# Recognition of an MPN Domain-Containing Protein by an Antibody Fv

The target was an MPN domain-containing protein from Bacillaceae, or possibly one domain of it. Its binding site spanned helices, strands and loops, mixing hydrophobic side chains with acidic and basic ones.

Target sequence: MTKDKLIIPESCYKVIMEHGRSNLPYESCGLVSGKGRHVQTVWKLVNEIKSDRRYFVGEKVIERTLEQIDKKKEKVIAIYHSHPATEPIPSSYDIVNHPNDELVMMIISYKSDKPQLKCYRVHNKTYNECLFLIDPNS

Starting Fv: VH: QVQLVQSGAEVKKPGASVKVSCKAFGYDFLFYAMHWVRQAPGQGLEWVGWIAQASGDTNYAQKFQGRVTMTRDTSISTAYMELSRLRSDDTAVYYCARNLSFNGAFSIWGQGTMVTVSS VL: DIQMTQSPSSVSASVGDRVTIACRASESVEILLNWYQQRPGKAPQLLIYAAKLLPSGVPSRFSGSGSGTDFTLTINSLQPEDFATYYCQQSLSLPFTFGGGTKLEIK

Folding the sequences together gives this model.
Amino acid sequence: MTKDKLIIPESCYKVIMEHGRSNLPYESCGLVSGKGRHVQTVWKLVNEIKSDRRYFVGEKVIERTLEQIDKKKEKVIAIYHSHPATEPIPSSYDIVNHPNDELVMMIISYKSDKPQLKCYRVHNKTYNECLFLIDPNS
Amino acid sequence: QVQLVQSGAEVKKPGASVKVSCKAFGYDFLFYAMHWVRQAPGQGLEWVGWIAQASGDTNYAQKFQGRVTMTRDTSISTAYMELSRLRSDDTAVYYCARNLSFNGAFSIWGQGTMVTVSS
Amino acid sequence: DIQMTQSPSSVSASVGDRVTIACRASESVEILLNWYQQRPGKAPQLLIYAAKLLPSGVPSRFSGSGSGTDFTLTINSLQPEDFATYYCQQSLSLPFTFGGGTKLEIK
Repeated sequence: MTKDKLIIPESCYKVIMEHGRSNLPYESCGLVSGKGRHVQTVWKLVNEIKSDRRYFVGEKVIERTLEQIDKKKEKVIAIYHSHPATEPIPSSYDIVNHPNDELVMMIISYKSDKPQLKCYRVHNKTYNECLFLIDPNS
Repeated sequence: QVQLVQSGAEVKKPGASVKVSCKAFGYDFLFYAMHWVRQAPGQGLEWVGWIAQASGDTNYAQKFQGRVTMTRDTSISTAYMELSRLRSDDTAVYYCARNLSFNGAFSIWGQGTMVTVSS
Repeated sequence: DIQMTQSPSSVSASVGDRVTIACRASESVEILLNWYQQRPGKAPQLLIYAAKLLPSGVPSRFSGSGSGTDFTLTINSLQPEDFATYYCQQSLSLPFTFGGGTKLEIK
């Protein structure tokens, strides 16, 4: 199933970028929620480990966050994590451990001086790029 | 409470098929994948495959490819595993298991379904 | 496929003992190594994930260590309920694979 282009408010993009930058050299992660293709809320999560290649989030934190999203009448659109030192391309671990293939995988990379965001649809052992637009007046 | 409840024991003849169900309670069924793991009597654990609950996409271990089918009914939060062309060495307890968020450790397990294949 | 080898295959110990169980992967699994406890007639239960992290409710007498290919599970001050079979499992790549198990028996 193919989704339309994601619309990401600039304020939401800045939250994701600042979260990833502040967590360097380790991976950051979080959830993104909204309605349809429109992102509305970024949910920063605490990575349980200090790793530049992996992240883990507590079960209770995930369940509480999902409850909060539901209370806001939003739905999870994407899961994001950062790549502190590598390209914004899914690893085989990222693909295998993506919990829900209807959710977009967002990766923000700090390999280059300018952070680079990419979005993907993930299916089993494969992935395809998902288009997005950052809305500058939001 | 978060739990997985499986269907009851099955006795089958070689060549038959079996379909095991796994009903989920107390969590967001669509957010997580469902894994299936089997254990032959007196033996260790063997991963059979997994199903993405939202899309129904599957990934099977090579030795089961062509004989296993994993499905789900999202309206009743239930996953299914069907194994066809049963052999005596398919005799095992079959477990459904839910992964931890963002990794392949299995935090919640069903109680297991014994499938006995005998002539 | 990544092969997981456990040693010993069984061990006899007394309540209060310290027990160490080893798990070796055929290639690096980084820290993506999990441990399960299985009591007779019961489903496995997650004991350790990411080599050393304890799920909520797991007693602190259990600890895990290692990275790459060599991992250990340690049980300090063994309790009667700890007599079970223990399995390691890698979660780096599909198919996920388990060690052959270590049966811990009361002496």

All structures and effects on binding described here came from prediction, not from experiment. Numbering is sequential along each chain rather than by an antibody scheme. Binder residues are labelled heavy or light, and all others belong to the target. The starting Fv served as the first lead.

## Heavy Tyr32Arg

The edit replaced a tyrosine that hydrogen-bonded to Glu63. When introduced, it was predicted to impair binding severely. The arginine formed a salt bridge with Glu59, which apparently could not make up for the lost ring and hydrogen bond.

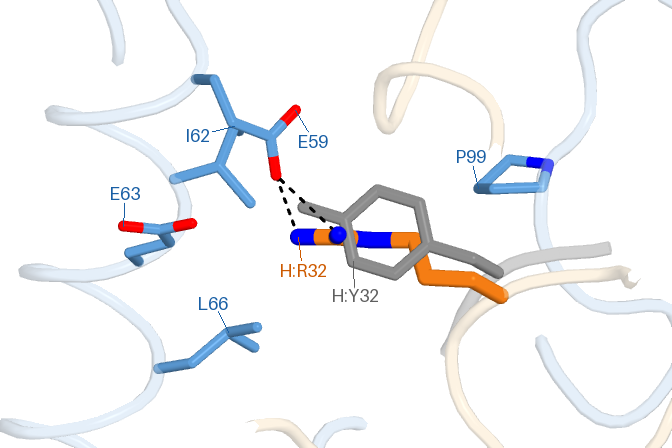
Heavy Tyr32Arg near Glu59 and Glu63, with the old side chain gray, the new one orange and target residues blue. The close-ups each come from a single predicted structure, whose polar contacts are dashed; the text counts only contacts that most of the models share.

## Heavy Asn59Tyr and Phe102Ala, light Leu32Val and Ala50Tyr

Heavy Phe102 lay among Tyr55, Val57, Ile62, Ile79 and Pro99, while heavy Asn59 grazed Lys125. Light Leu32 touched Arg54, Phe56 and Tyr93, and light Ala50 touched Phe56. Per the model, these edits probably impaired recognition greatly.

Both new tyrosines gained contacts, but light Val32 kept only Tyr93, and the heavy Ala102 side chain reached only Tyr55. Emptying that hydrophobic pocket was a plausible cause, though it was not tested alone.

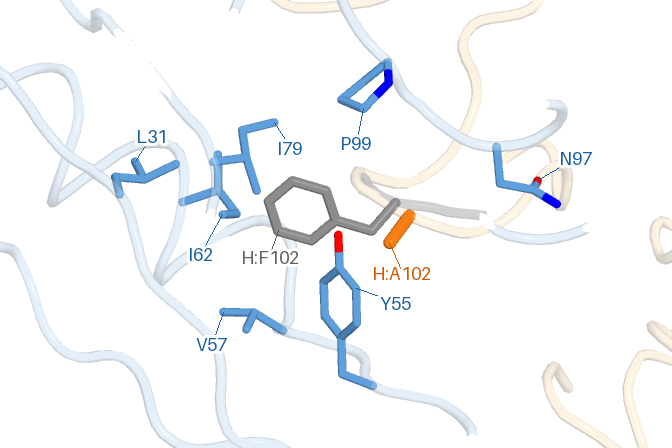
Heavy Phe102Ala among Tyr55, Val57, Ile62, Ile79 and Pro99.

## Heavy Ser101Asp and Asn103Leu, light Glu30Tyr and Leu32Tyr

Heavy Ser101 rested on Ile62 and heavy Asn103 on Phe56. Light Glu30 paired with Arg53 and Arg54, and light Leu32 met Arg54, Phe56 and Tyr93. Predicted binding after the edits was far weaker. No reliable arrangement of the complex emerged, leaving lost salt bridges and added bulk as possible explanations.

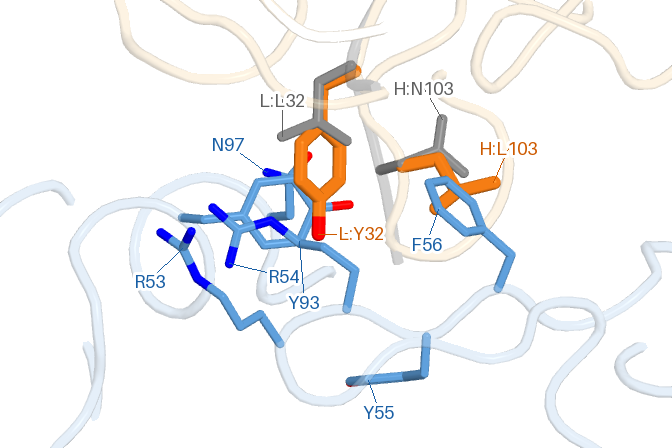
Light Leu32Tyr and heavy Asn103Leu, laid onto the earlier design's pose near Arg54, Phe56 and Tyr93.

## Light Glu30Lys

This edit reversed the charge facing Arg53 and Arg54. The predicted result, in brief, was far worse. The binder could not be placed with confidence, probably because repulsion had replaced attraction.

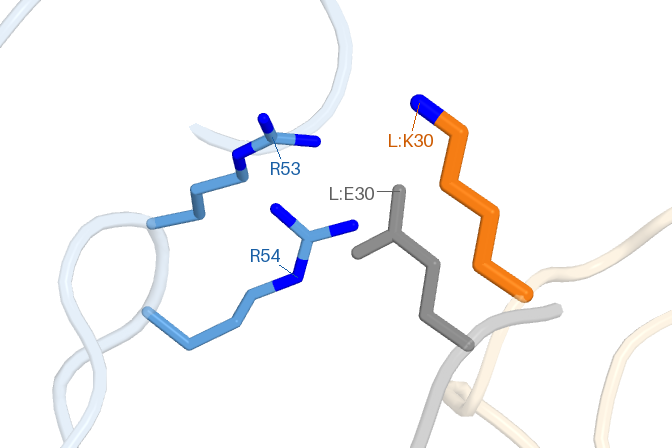
Light Glu30Lys beside Arg53 and Arg54.

## Heavy Tyr32Ser, Leu100Gly and Ser107Arg, light Leu32Ile

Heavy Tyr32 bonded to Glu63, heavy Leu100 leaned on Glu59, and heavy Ser107 just reached that residue. Light Leu32 contacted Arg54, Phe56 and Tyr93. The computed outcome of changing all four was a steep decline.

Light Ile32 kept the same partners and heavy Arg107 lay against Glu59, but heavy Ser32 and heavy Gly100 scarcely met the target. Shortening those two side chains may have removed needed support.

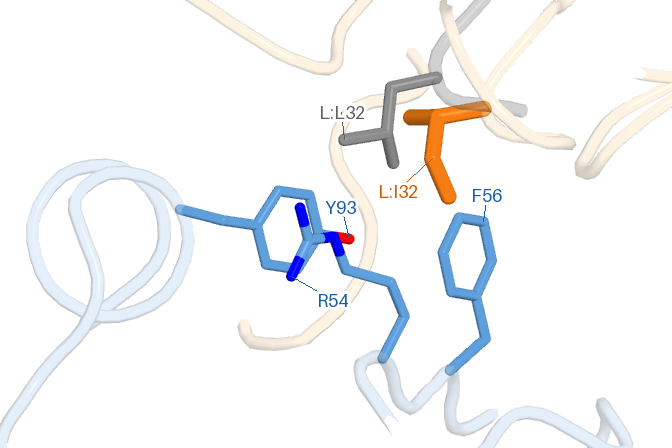
Light Leu32Ile with Arg54, Phe56 and Tyr93.

## Heavy Phe31Gln

The phenylalanine covered Ile62, Leu66, Pro99 and Leu103. Introducing glutamine was predicted to weaken binding greatly, and no dependable binding geometry was found. A polar amide presumably suited this hydrophobic patch poorly.

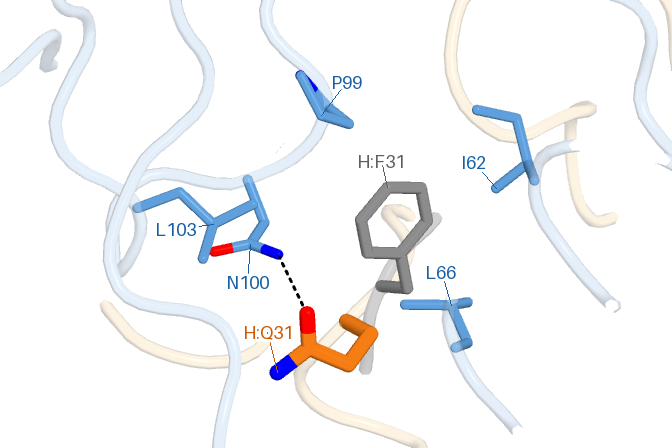
Heavy Phe31Gln against Ile62, Leu66, Pro99 and Leu103.

## Light Glu30Asp

The current lead was still the starting Fv, whose glutamate bridged to Arg53 and Arg54. Per the model, shortening it probably enhanced recognition, and the edit was carried forward. Aspartate kept both salt bridges, and light Leu92 gained contact with Tyr93. The shorter acid may have let the light chain settle closer.

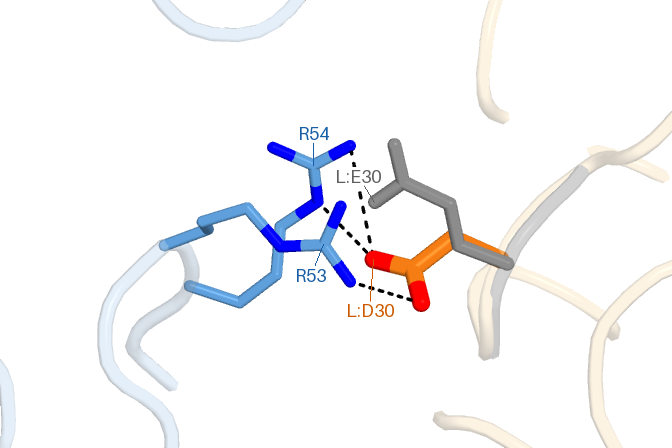
Light Glu30Asp beside Arg53 and Arg54.

## Light Leu32Val

The leucine lay against Arg54, Phe56 and Tyr93. Modelled binding after the edit was stronger, and this variant became the current lead.

Valine retained only Tyr93, but light Ile31 now touched Phe56, light Tyr49 pressed against Glu48, and the heavy Thr58 backbone bonded to Asn124. The smaller residue seemed to permit a better fit elsewhere. It was therefore unlikely to have caused the earlier decline, when it accompanied heavy Phe102Ala.

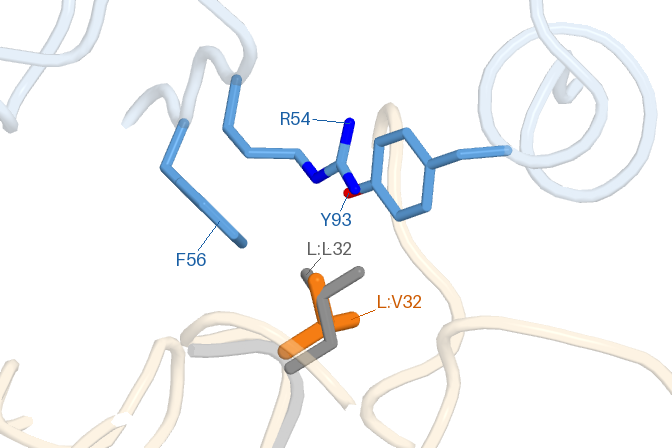
Light Leu32Val with Arg54, Phe56 and Tyr93.

## Heavy Phe31Met, Leu100His and Asn103Ser, light Val29Ile

Heavy Phe31 occupied its hydrophobic patch, heavy Leu100 touched Glu59, and heavy Asn103 touched Phe56. Light Val29 had no steady partner. In a word, the prediction was neutral, and the current lead stayed.

Heavy Met31 kept Leu66 and Leu103, heavy His100 kept Glu59, and heavy Ser103 made only glancing contact. Links from heavy Ala33 to Pro99 and from heavy Arg98 to Glu63 disappeared. Methionine may have preserved enough of the hydrophobic character that glutamine lacked.

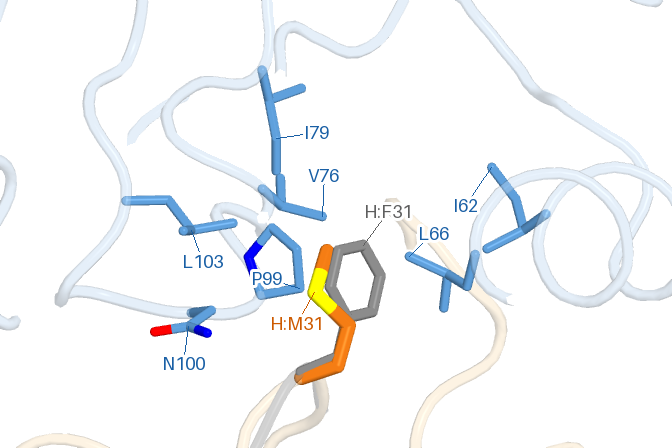
Heavy Phe31Met near Ile62, Leu66, Pro99 and Leu103.

## Light Asp30Leu

Leucine replaced the acid that paired with Arg53 and Arg54. The predicted outcome for binding was a sharp decline, with no trustworthy placement of the binder. Because the two side chains are similar in shape, the missing charge was the likely cause.

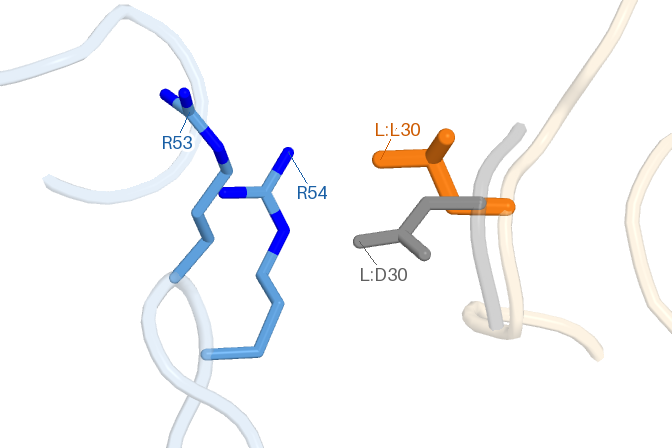
Light Asp30Leu beside Arg53 and Arg54.

## Heavy Leu30Thr, Leu100His and Asn103Asp, light Val29Ile

Heavy Leu30 bonded through its backbone to Asn100, heavy Leu100 touched Glu59, and heavy Asn103 touched Phe56. Light Val29 made no lasting contact. Introduced together, the edits were predicted to improve binding, and all four entered the current lead.

Heavy His100 lay along Gly58 and Glu59 and hydrogen-bonded to the Glu59 backbone. Heavy Ser101 traded its Ile62 contact for a bond to the Val57 backbone, and heavy Phe102 lost Leu45. The other edited positions showed no change in contacts. The new hydrogen bonds may have helped, but no single edit could be credited, and the histidine had also appeared in a neutral trial.

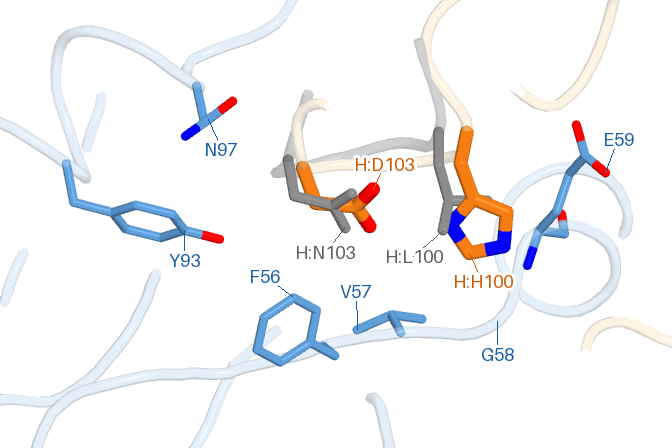
Heavy Leu100His and Asn103Asp along Phe56, Val57, Gly58 and Glu59.

## Heavy Thr58Asn

The threonine only brushed Asn124. Per the model, the edit probably left recognition intact, and it was not kept. Asparagine found no steady partner, suggesting that this peripheral side chain contributed little.

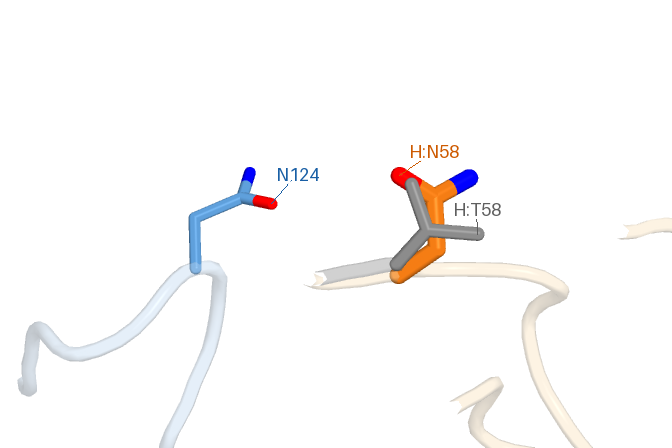
Heavy Thr58Asn near Asn124.

## Heavy His100Asp, light Val32Ile, Leu53Ile and Leu92Val

Heavy His100 engaged Gly58 and Glu59. Light Val32 and light Leu92 touched Tyr93, and light Leu53 touched Glu48 and Ile49. Computed binding after the edits was much weaker, and the geometry was uncertain. An acid next to Glu59 may have been repelled, although the light-chain edits could also have contributed.

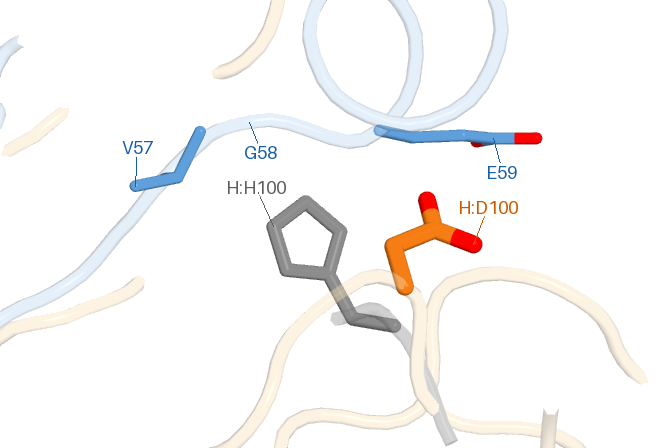
Heavy His100Asp next to Val57, Gly58 and Glu59.

## Light Asp30Ile

In the current lead, the aspartate formed a salt bridge with Arg54. Put briefly, the edit was predicted to be far worse. Isoleucine hardly reached Arg54, light Ile31 lost Phe56, and light Ser56 lost its packing against Lys60, although heavy Asn59 gained Lys125. The result again pointed to a need for negative charge.

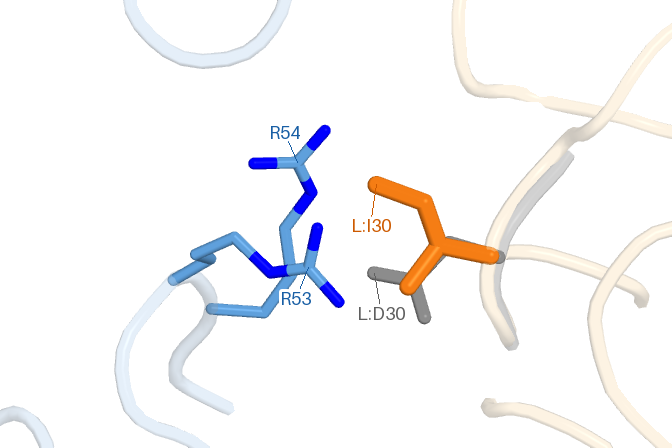
Light Asp30Ile beside Arg53 and Arg54.

## Heavy Phe31Met, Tyr32Phe, Asp57Asn and Asp103Pro

Heavy Phe31 covered Ile62, Leu66, Val76 and Leu103, and heavy Tyr32 bonded to Glu63. Heavy Asp57 sat near the like-charged Asp101, while heavy Asp103 touched Phe56. The predicted outcome of these edits was a decline, and they were dropped.

Heavy Asn57 now hydrogen-bonded to Asp101 and heavy Pro103 kept Phe56. However, heavy Met31 lost Ile62, and heavy Phe32 touched Leu66 instead of bonding to Glu63. These losses may have outweighed the relief of charge repulsion.

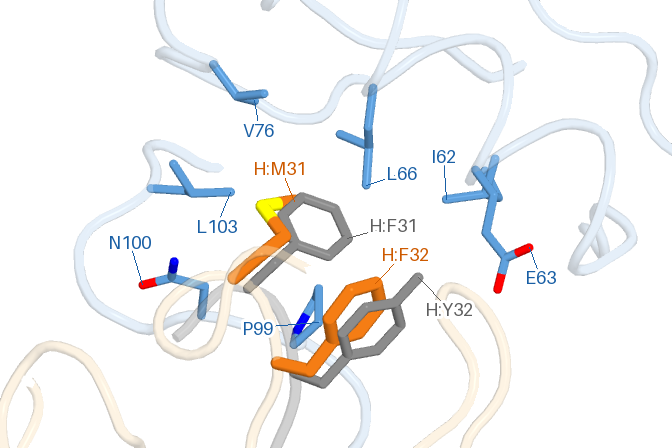
Heavy Phe31Met and Tyr32Phe near Ile62, Glu63, Leu66 and Leu103.

## What the predictions favored

The best design carried heavy Leu30Thr, Leu100His and Asn103Asp with light Val29Ile, Glu30Asp and Leu32Val. Its interface was modelled with confidence, and its predicted binding was far better than that of the starting Fv.

Final Fv: VH: QVQLVQSGAEVKKPGASVKVSCKAFGYDFTFYAMHWVRQAPGQGLEWVGWIAQASGDTNYAQKFQGRVTMTRDTSISTAYMELSRLRSDDTAVYYCARNHSFDGAFSIWGQGTMVTVSS VL: DIQMTQSPSSVSASVGDRVTIACRASESIDIVLNWYQQRPGKAPQLLIYAAKLLPSGVPSRFSGSGSGTDFTLTINSLQPEDFATYYCQQSLSLPFTFGGGTKLEIK

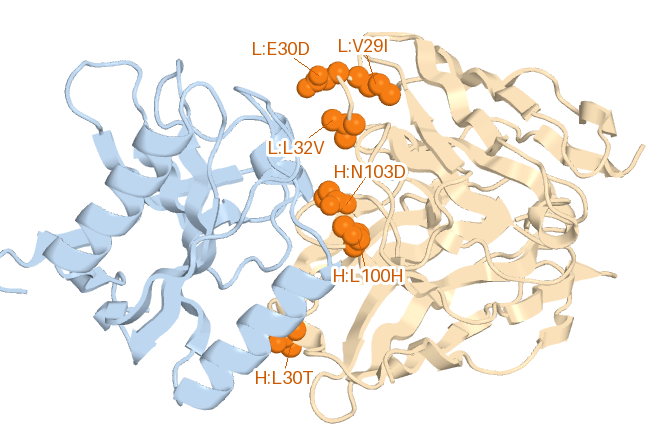
The final complex, with the target pale blue, the binder pale orange and side chains that differ from the start as orange spheres.

The clearest preference was for an acid at light position 30, facing Arg53 and Arg54, with aspartate ahead of glutamate. At light position 32, beside Tyr93, the predictions favored compact valine over leucine.

On the heavy chain, they favored a hydrophobic residue at position 31 over Leu66 and Leu103, and tyrosine at position 32 for Glu63. Grouped edits suggested, less firmly, keeping heavy Phe102 in its hydrophobic pocket and heavy His100 within bonding reach of the Glu59 backbone.

The predictions argued against a basic or aliphatic residue at light position 30, glutamine at heavy position 31 and arginine at heavy position 32. Truncating heavy Phe102 or placing an acid at heavy position 100 also looked risky. Throughout, a new contact at the edited position was a poor guide to predicted binding unless the rest of the interface was considered with it.